A binder for this site faces a chemical problem: a largely helical surface mixes nonpolar side chains, which favor burial, with charged ones, which are costly to strip of water. The target is a DUF1492 domain-containing protein from Agathobaculum, and the binder is a nanobody whose three variable loops are CDR1, CDR2 and CDR3.

Target sequence: MTEVIMSKEELEHLRSLNRELEHDLRRLHELESAVSGRTSSISGLPHIGVLQDNVSLYISIIDELKRVIMDRVLESILEYAKLNAFINGIEDPLLRQILLYRYVDDLQWRQIAAQVGGDNTASSVRKIAERYLKTLPQGTAQKT

Starting nanobody: EVQLVESGGGLVQAGGSLRLSCVASGITLSPKFTAWYRQPPGNERDWVATIIKEYTLSADSVKGRFTVSRDNAKNTLYLQMNSLEPEDTATYYCWDKSALIWGQGTLVTVSS

Backbone model:
């Protein structure tokens, strides 16, 4: 049995990494479409969308974004392996589900309550998670 | 009850092609982060390719040779591997973010 310890800060970092990865992939797709001429509209980048004779600039931005995405994918290998080991050490099945939905699927508390079912509410699943998170080492203090 | 099962590996000569499959049960391989990784003998796992929704990205080492795709009707992730080189010899794993599990892997051996 491997002891795996995670802090609340490490769990929140994983949520941020996942959101950024999905965002970056969506942006990559939009930039690639703009270069191919299928759409000229790109969120927050009007100078790229209107500067058709700057294809080399688009290619440079695309290449850099691909490198950033690749680095984040490699980071996620290690983070998800650590998370999986951490979750597998938790005995309570309901707690495991709540933490997975929260930190892997990035669900809101009401969505988690709907998924786990029973008499659970957004407030009840949040309280279960927060009570456990207070027991984690480092940036966590026991609060009851 | 969540399972990922890889298949399609084997022994192939350099320059050859293989198509790997990863069949999921207990989850849907929908718009979540799903990926192929490989572990060469005696080395750590390396990322190969990722698909989120319809967006794909591949490692530079396989760019232009490997293509990742997904068949939602069959709940299956594919890796088409062309122009195989001996350096591609590895156990290939599929991985899904929502399941937080690895498949058991399928061995690809590329002989010179």
């Amino acid at each position: 049995m491997t002891e795996v310890i995670m802090s609340k800060e490490e769990l929140e970092h994983l949520r941020s990494l996942n959101r950024e990865l999905e965002h970056d992939l969506r942006r990559l797709h939009e930039l690639e479409s703009a270069v191919s001429g299928r759409t000229s509209s790109i969120s927050g980048l009007p100078h790229i969308g209107v500067l058709q004779d700057n294809v080399s600039l688009y290619i440079s931005i695309i290449d850099e974004l691909k490198r950033v995405i690749m680095d984040r994918v490699l980071e996620s290998i290690l983070e998800y392996a650590k998370l999986n080991a951490f979750i597998n050490g938790i005995e309570d099945p309901l707690l495991r589900q709540i933490l997975l939905y929260r930190y892997v699927d990035d669900l809101q508390w009401r969505q988690i309550a709907a998924q786990v079912g029973g008499d659970n509410t957004a407030s009840s699943v949040r309280k279960i998670a927060e009570r456990y998170l207070k027991t984690l080492p480092q940036g966590t203090a026991q609060k009851t | 009850e969540v399972q990922l099962v890889e298949s399609g590996g084997g022994l192939v000569q350099a320059g050859g092609s293989l198509r790997l499959s990863c069949v999921a049960s207990g989850i849907t391989l929908s718009p979540k982060f799903t990926a192929w990784y490989r572990q060469p003998p005696g080395n750590e796992r390396d990322w190969v390719a990722t698909i989120i929704k319809e967006y794909t990205l591949s490692a530079d080492s396989v760019k232009g040779r490997f293509t990742v795709s997904r068949d939602n009707a069959k709940n299956t992730l594919y890796l088409q591997m062309n122009s195989l080189e001996p350096e591609d010899t590895a156990t290939y794993y599929c991985w899904d973010k929502s399941a937080l599990i690895w498949g058991q892997g399928t061995l690809v051996t590329v002989s010179s």

Numbering runs sequentially along each chain, without an antibody scheme. All structures and binding outcomes here are computed, not measured. The starting nanobody, our first working design, has no reliable placement on the target.

## Mutant 1: F33Y/K97Q

Is the F33Y/K97Q mutant predicted to bind more strongly?

Prediction: No, it appears to bind more weakly. CDR1 gains a hydroxyl and CDR3 loses a positive charge. Neither design docks convincingly, so contacts cannot explain the difference.

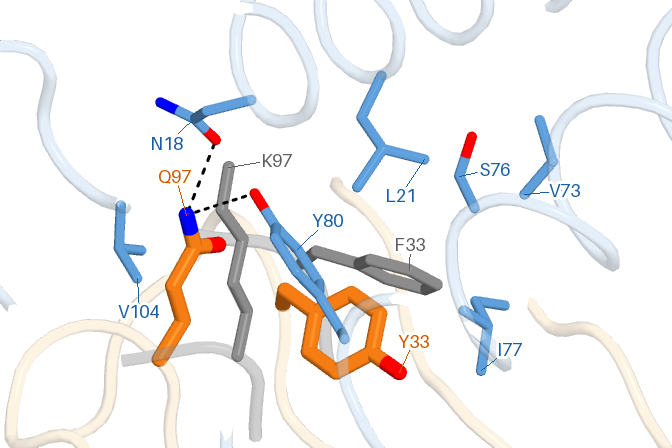
F33Y/K97Q near target Ile77 and Tyr80, with old side chains gray, new ones orange and target residues blue. Throughout, dashed lines are the polar contacts of just the one model drawn; the text follows the consensus of the predictions, so the two can differ.

## Mutant 2: P31F/Y55E

Is P31F/Y55E expected to enhance or reduce affinity?

Prediction: It should enhance it. The nanobody now finds a defined pose, with Glu55 in CDR2 against target Leu25. Phe31 in CDR1 has no consistent partner, and neither substitution can be credited alone. Both enter the working design.

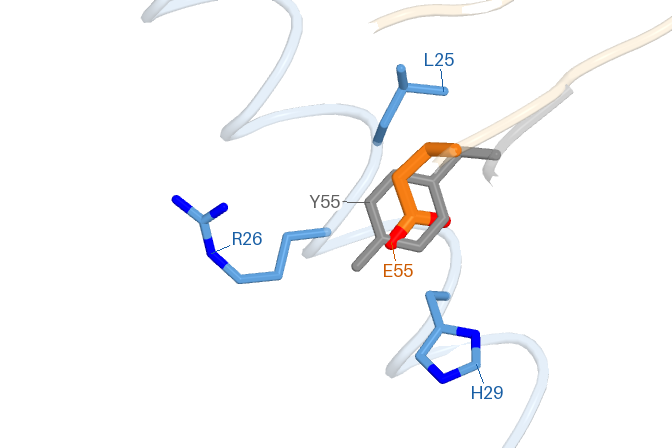
Y55E beside target Leu25, Arg26 and His29.

## Mutant 3: K53R/S98K

Does K53R/S98K hurt predicted binding?

Prediction: No, it helps greatly. In CDR2, Arg53 keeps lysine's salt bridge to target Glu22 but not its packing. In CDR3, Lys98 only grazes target Asp105, as serine did. These contacts explain little, so the gain may arise elsewhere: binder Phe33, Trp47 and Lys97 newly engage target Ile77, Leu74 and Tyr80, respectively. Both substitutions are kept.

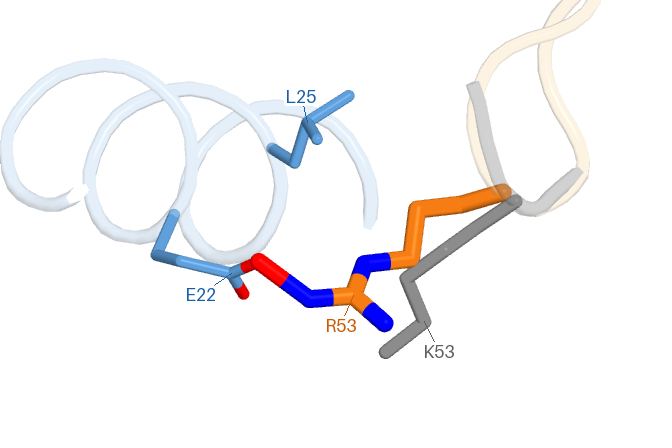
K53R near target Glu22 and Leu25, with the old binder overlaid on the new pose.

## Mutant 4: K32F/F33M/E55L

Is K32F/F33M/E55L predicted to tighten binding?

Prediction: Yes, it appears to bind more strongly. Where Lys32 in CDR1 had no lasting contact, Phe32 packs against target Asn18, Leu21, Glu22 and Asp105. Met33 retains target Val73 and Ile77 but lets go of Ser76. Leu55 lies against target Leu25, Arg26 and His29, replacing a glutamate that sat near the like charge of target Glu32.

The pose shifts, and binder Thr28, Ser30 and Phe31 gain contacts around target Tyr101 and Asp105. Added burial and reduced repulsion plausibly both contribute. All three substitutions are carried forward.

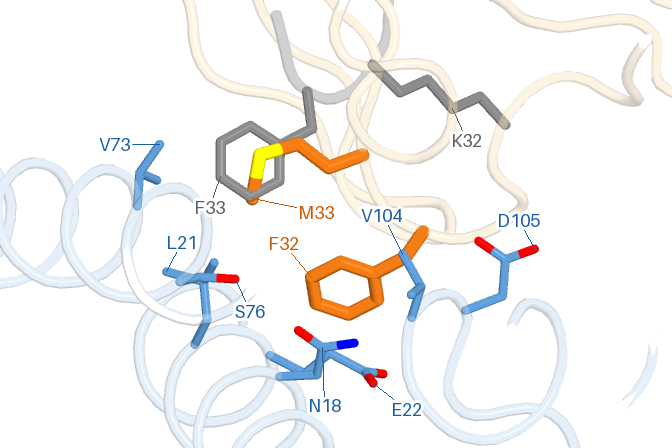
K32F/F33M among target Asn18, Leu21, Glu22, Val73 and Asp105.

## Mutant 5: F31Y/K97E

Should we expect F31Y/K97E to raise or lower affinity?

Prediction: It should lower it sharply. Tyr31 keeps target Asp105 and Leu107 but loses Tyr101 and Gln115. Glu97 gives up lysine's hydrogen bonds to target Asn18 and Ser76 and its packing against Tyr80. A carboxylate cannot donate hydrogen bonds, which may explain part of the loss. The working design stands.

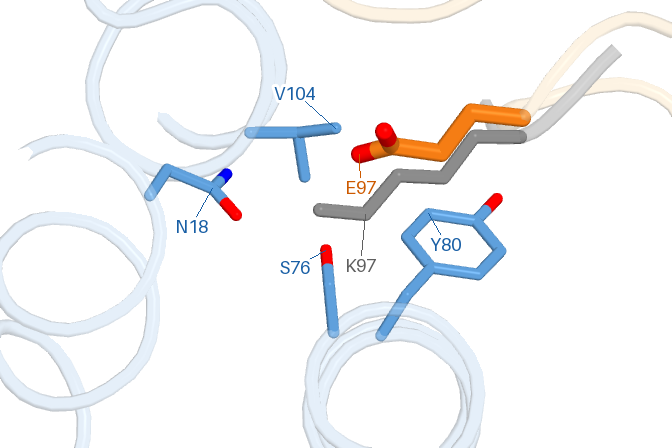
K97E beside target Asn18, Ser76, Tyr80 and Val104.

## Mutant 6: F32S/I52L

Does F32S/I52L hurt modelled binding?

Prediction: Yes, badly, and no reliable pose remains. Serine is too small to reproduce Phe32's packing, while leucine moves the branch point of a CDR2 side chain that rested on target Leu21 and Leu25. Either could be responsible, and neither is kept.

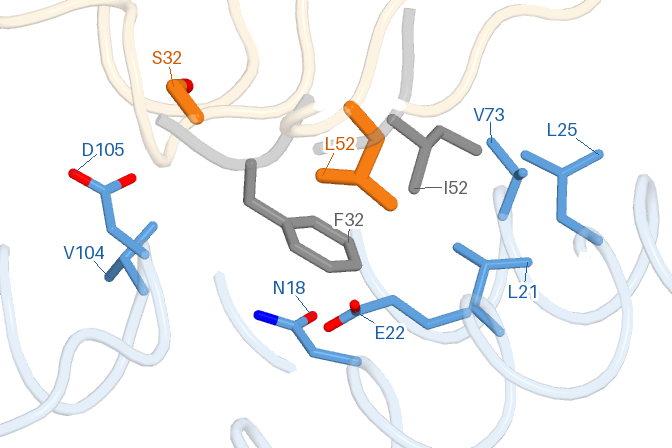
F32S/I52L overlaid on the earlier pose, near target Leu21, Glu22 and Leu25.

## Mutant 7: F31R/L55Y

Is the F31R/L55Y mutant predicted to bind more strongly?

Prediction: No, it appears far weaker, and its placement becomes uncertain. Flexible, charged arginine replaces a ring that lay against target Tyr101, Asp105, Leu107 and Gln115, while position 55 grows bulkier. The nearby aspartate apparently cannot rescue this pair, which is dropped.

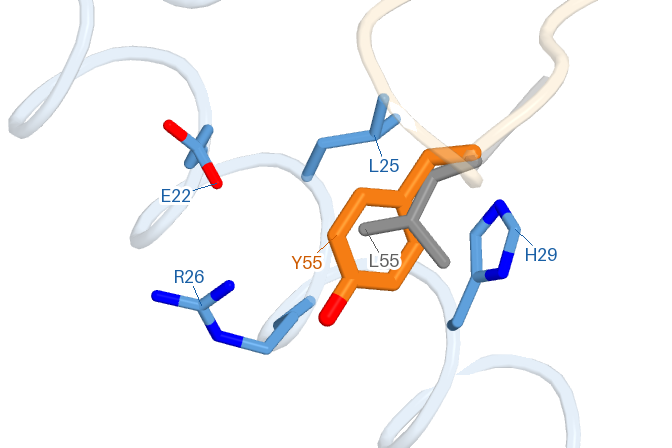
L55Y overlaid on the earlier pose, near target Leu25, Arg26 and His29.

## Mutant 8: F31E/L55Y

Is F31E/L55Y expected to be affinity-enhancing or affinity-reducing?

Prediction: Strongly reducing. Glu31 holds none of phenylalanine's contacts, perhaps partly because target Asp105 repels it. The nanobody shifts, and its Thr28 and Ser30 lose their hydrogen bonds. Tyr55 trades target Arg26 and His29 for Leu28 and a hydrogen bond to Glu32, evidently too little compensation. Neither substitution stays.

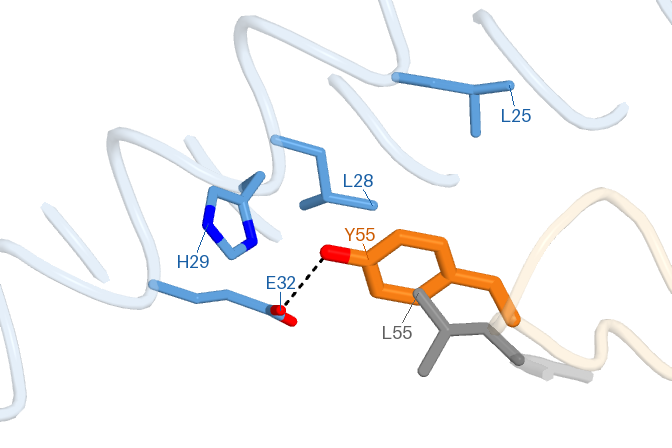
L55Y near target Leu25, Leu28 and Glu32, with the old binder overlaid on the new pose.

## Mutant 9: F31N/L55F

Does F31N/L55F harm predicted binding?

Prediction: Yes, severely. Phe55 meets the same target residues as leucine, but small, polar Asn31 disengages as the pose moves. This suggests that losing the ring at 31 is the larger problem, though the pair cannot prove it. The working design is unchanged.

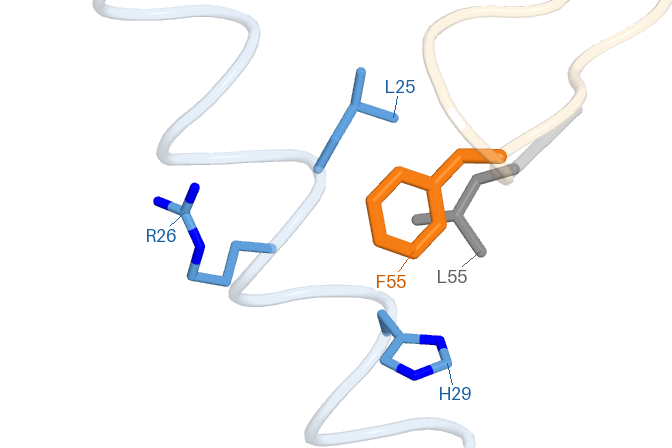
L55F near target Leu25, Arg26 and His29, with the old binder overlaid on the new pose.

## Mutant 10: L55Y/K97V

Is L55Y/K97V predicted to strengthen binding?

Prediction: No, binding appears much weaker. Tyr55 retains leucine's partners. Val97 still touches target Tyr80 and Val104 but cannot hydrogen-bond to Asn18 and Ser76, suggesting that lysine's amino tip matters alongside its hydrocarbon stem. The pair is set aside.

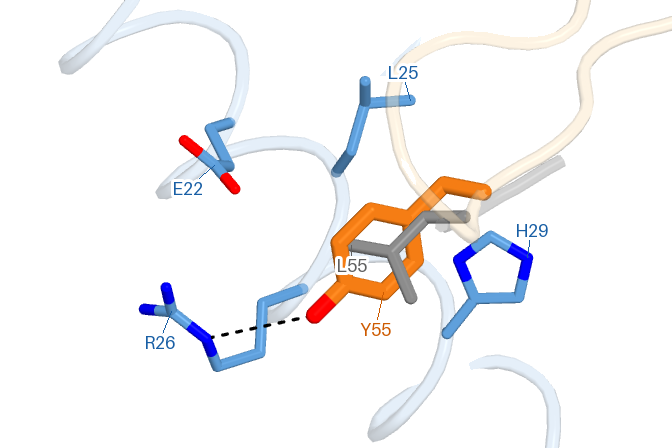
L55Y beside target Glu22, Leu25, Arg26 and His29.

## Mutant 11: R53K/L55Y/L100F

Is R53K/L55Y/L100F expected to enhance or reduce affinity?

Prediction: Neither. Lys53 keeps the salt bridge to target Glu22 but loses arginine's links to Asp106 and the Asp105 backbone. Tyr55 preserves leucine's contacts, and Phe100 in CDR3 adds target Ile77 to Tyr80, Ala81 and Asn84. Gains and losses may cancel, and tyrosine at 55 is tolerable at least in this company. The working design stays.

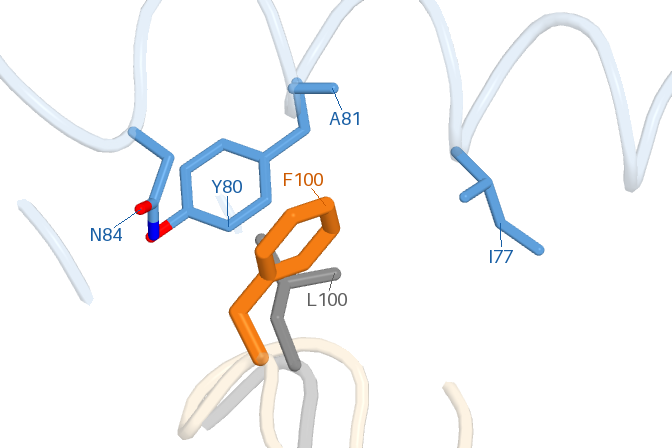
L100F against target Ile77, Tyr80, Ala81 and Asn84.

## Mutant 12: S30N/F31Y

Does S30N/F31Y hurt computed binding?

Prediction: Yes, it does. Asn30 keeps serine's hydrogen bond to target Asp105 and adds one to the Val104 backbone. Yet Tyr31 again loses target Tyr101 and Gln115, hinting that its hydroxyl fits poorly. Both are discarded.

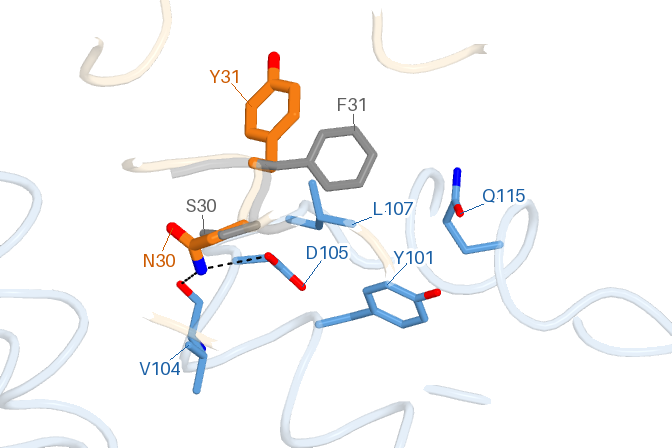
S30N/F31Y among target Tyr101, Val104, Asp105, Leu107 and Gln115.

## Mutant 13: S30E/L57A

Is the S30E/L57A mutant predicted to bind more tightly?

Prediction: No, it appears far weaker and adopts a different pose. Glu30 forfeits the hydrogen bond to target Asp105, plausibly through charge repulsion. Leu57 in CDR2 only brushed target Leu25, Leu28, Ile69 and Met70, and alanine skims Met70 and Leu74. Neither change is retained.

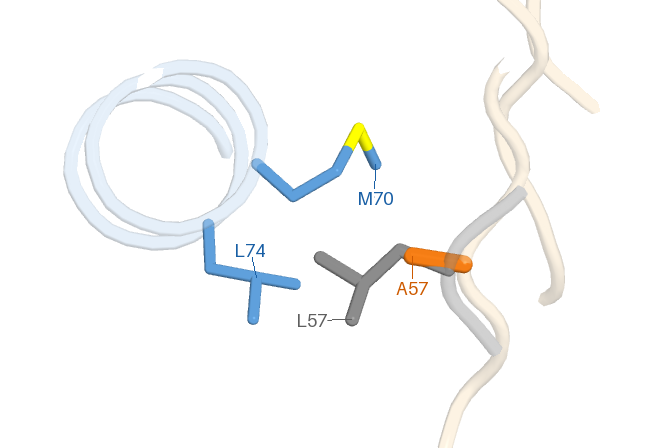
L57A near target Met70 and Leu74, with the old binder overlaid on the new pose.

## Mutant 14: L55Y/L57F/L100F

Should we expect L55Y/L57F/L100F to raise or lower affinity?

Prediction: It should lower it greatly. Each ring finds partners: Tyr55 hydrogen-bonds to target Glu32, Phe57 presses on target Ile69 and Met70, and Phe100 reaches target Leu83 and Val104. However, the nanobody shifts, and CDR1 loses contacts with target Tyr101 and Asp105. The added bulk may pull that loop away. All three are dropped.

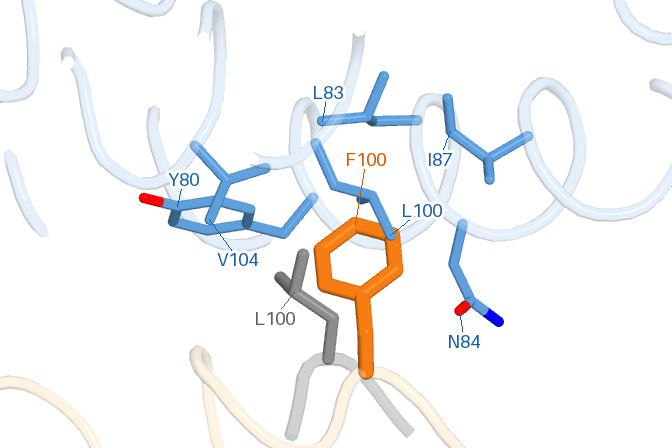
L100F near target Tyr80, Leu83 and Val104, with the old binder overlaid on the new pose.

## Mutant 15: F31P/K97V

Does F31P/K97V hurt predicted binding?

Prediction: Yes, heavily. Pro31 touches only target Asp105 and loses the backbone hydrogen bond to it, consistent with proline's missing amide hydrogen. Val97 again lacks the bonds to target Asn18 and Ser76. The working design holds.

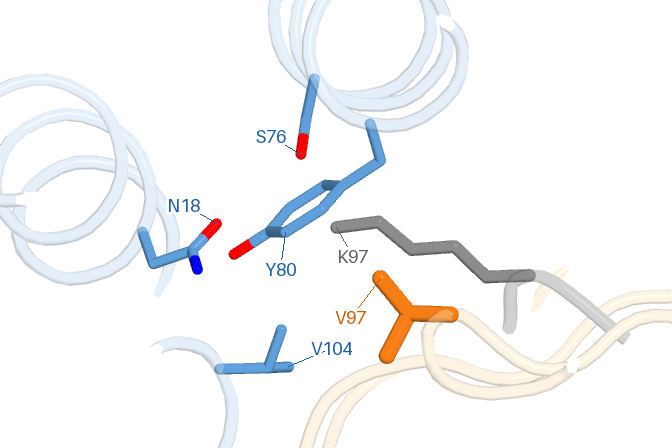
K97V beside target Asn18, Ser76, Tyr80 and Val104.

## Mutant 16: R53G/L55I/L100R

Is R53G/L55I/L100R predicted to improve binding?

Prediction: No, the mutant appears much weaker and cannot be placed reliably. Glycine removes Arg53's salt bridges, isoleucine reshapes position 55, and arginine brings charge where leucine lay against target Tyr80 and Ala81. Their effects cannot be separated, and none is kept.

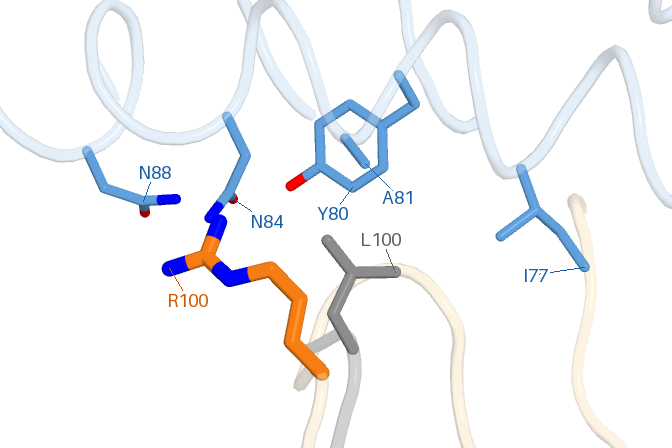
L100R overlaid on the earlier pose, near target Tyr80, Ala81 and Asn84.

## Mutant 17: M33A/R53I/K97R

Is M33A/R53I/K97R expected to enhance or reduce affinity?

Prediction: It should reduce it steeply, leaving no dependable pose. Alanine shortens the side chain that reached target Val73 and Ile77, isoleucine cannot form salt bridges, and Arg97 keeps lysine's charge with a different geometry. Any could contribute, and none is adopted.

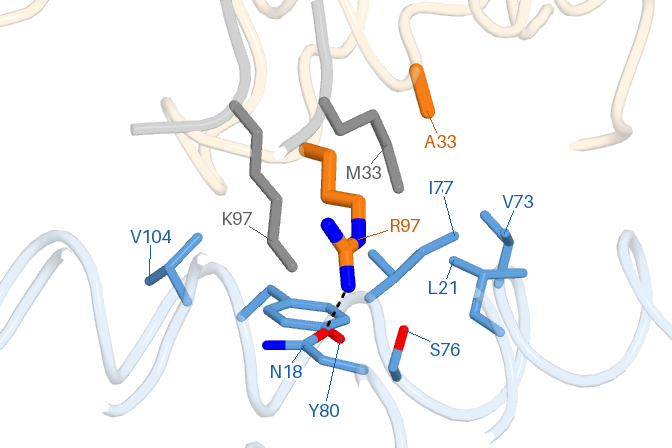
M33A/K97R near target Asn18, Val73, Ser76, Ile77 and Tyr80.

## What the target asks of a binder

The best design overall is mutant 4, which differs from the start by P31F/K32F/F33M/K53R/Y55L/S98K. It is predicted to bind far better, through a confidently modelled interface.

Final sequence: EVQLVESGGGLVQAGGSLRLSCVASGITLSFFMTAWYRQPPGNERDWVATIIRELTLSADSVKGRFTVSRDNAKNTLYLQMNSLEPEDTATYYCWDKKALIWGQGTLVTVSS

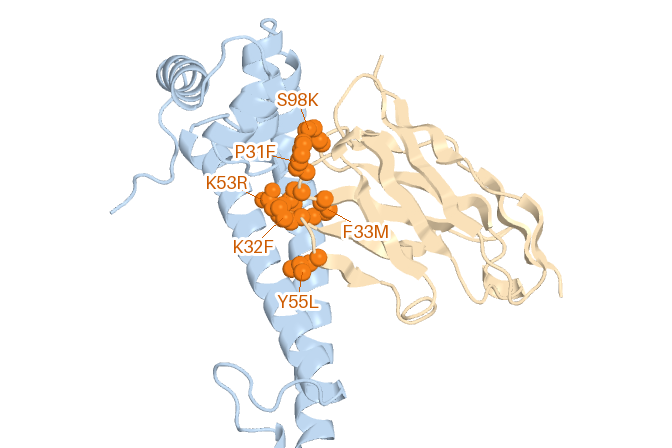
The final complex, with the target pale blue, the binder pale orange and side chains that differ from the start as orange spheres.

The predictions favor a CDR1 that combines small hydrogen-bonding residues with nonpolar rings: Thr28, Ser30 and Phe31 around target Tyr101 and Asp105, and Phe32 against target Leu21 and its neighbors. They also favor hydrophobic side chains at binder positions 33, 52, 55 and 100 along the target helices. Positive residues complete the modelled interface, with Arg53 pairing with target Glu22 and Asp106, Lys97 bonding to target Asn18 and Ser76, and Lys98 pairing with target Asp105.

Because substitutions always come in groups here, each positional lesson is an inference. Still, the predictions argue against replacing Phe31 or Lys97, placing acids near target Asp105 or Glu32, removing the positive charge at binder position 53, or putting rings at 55, 57 and 100 all at once.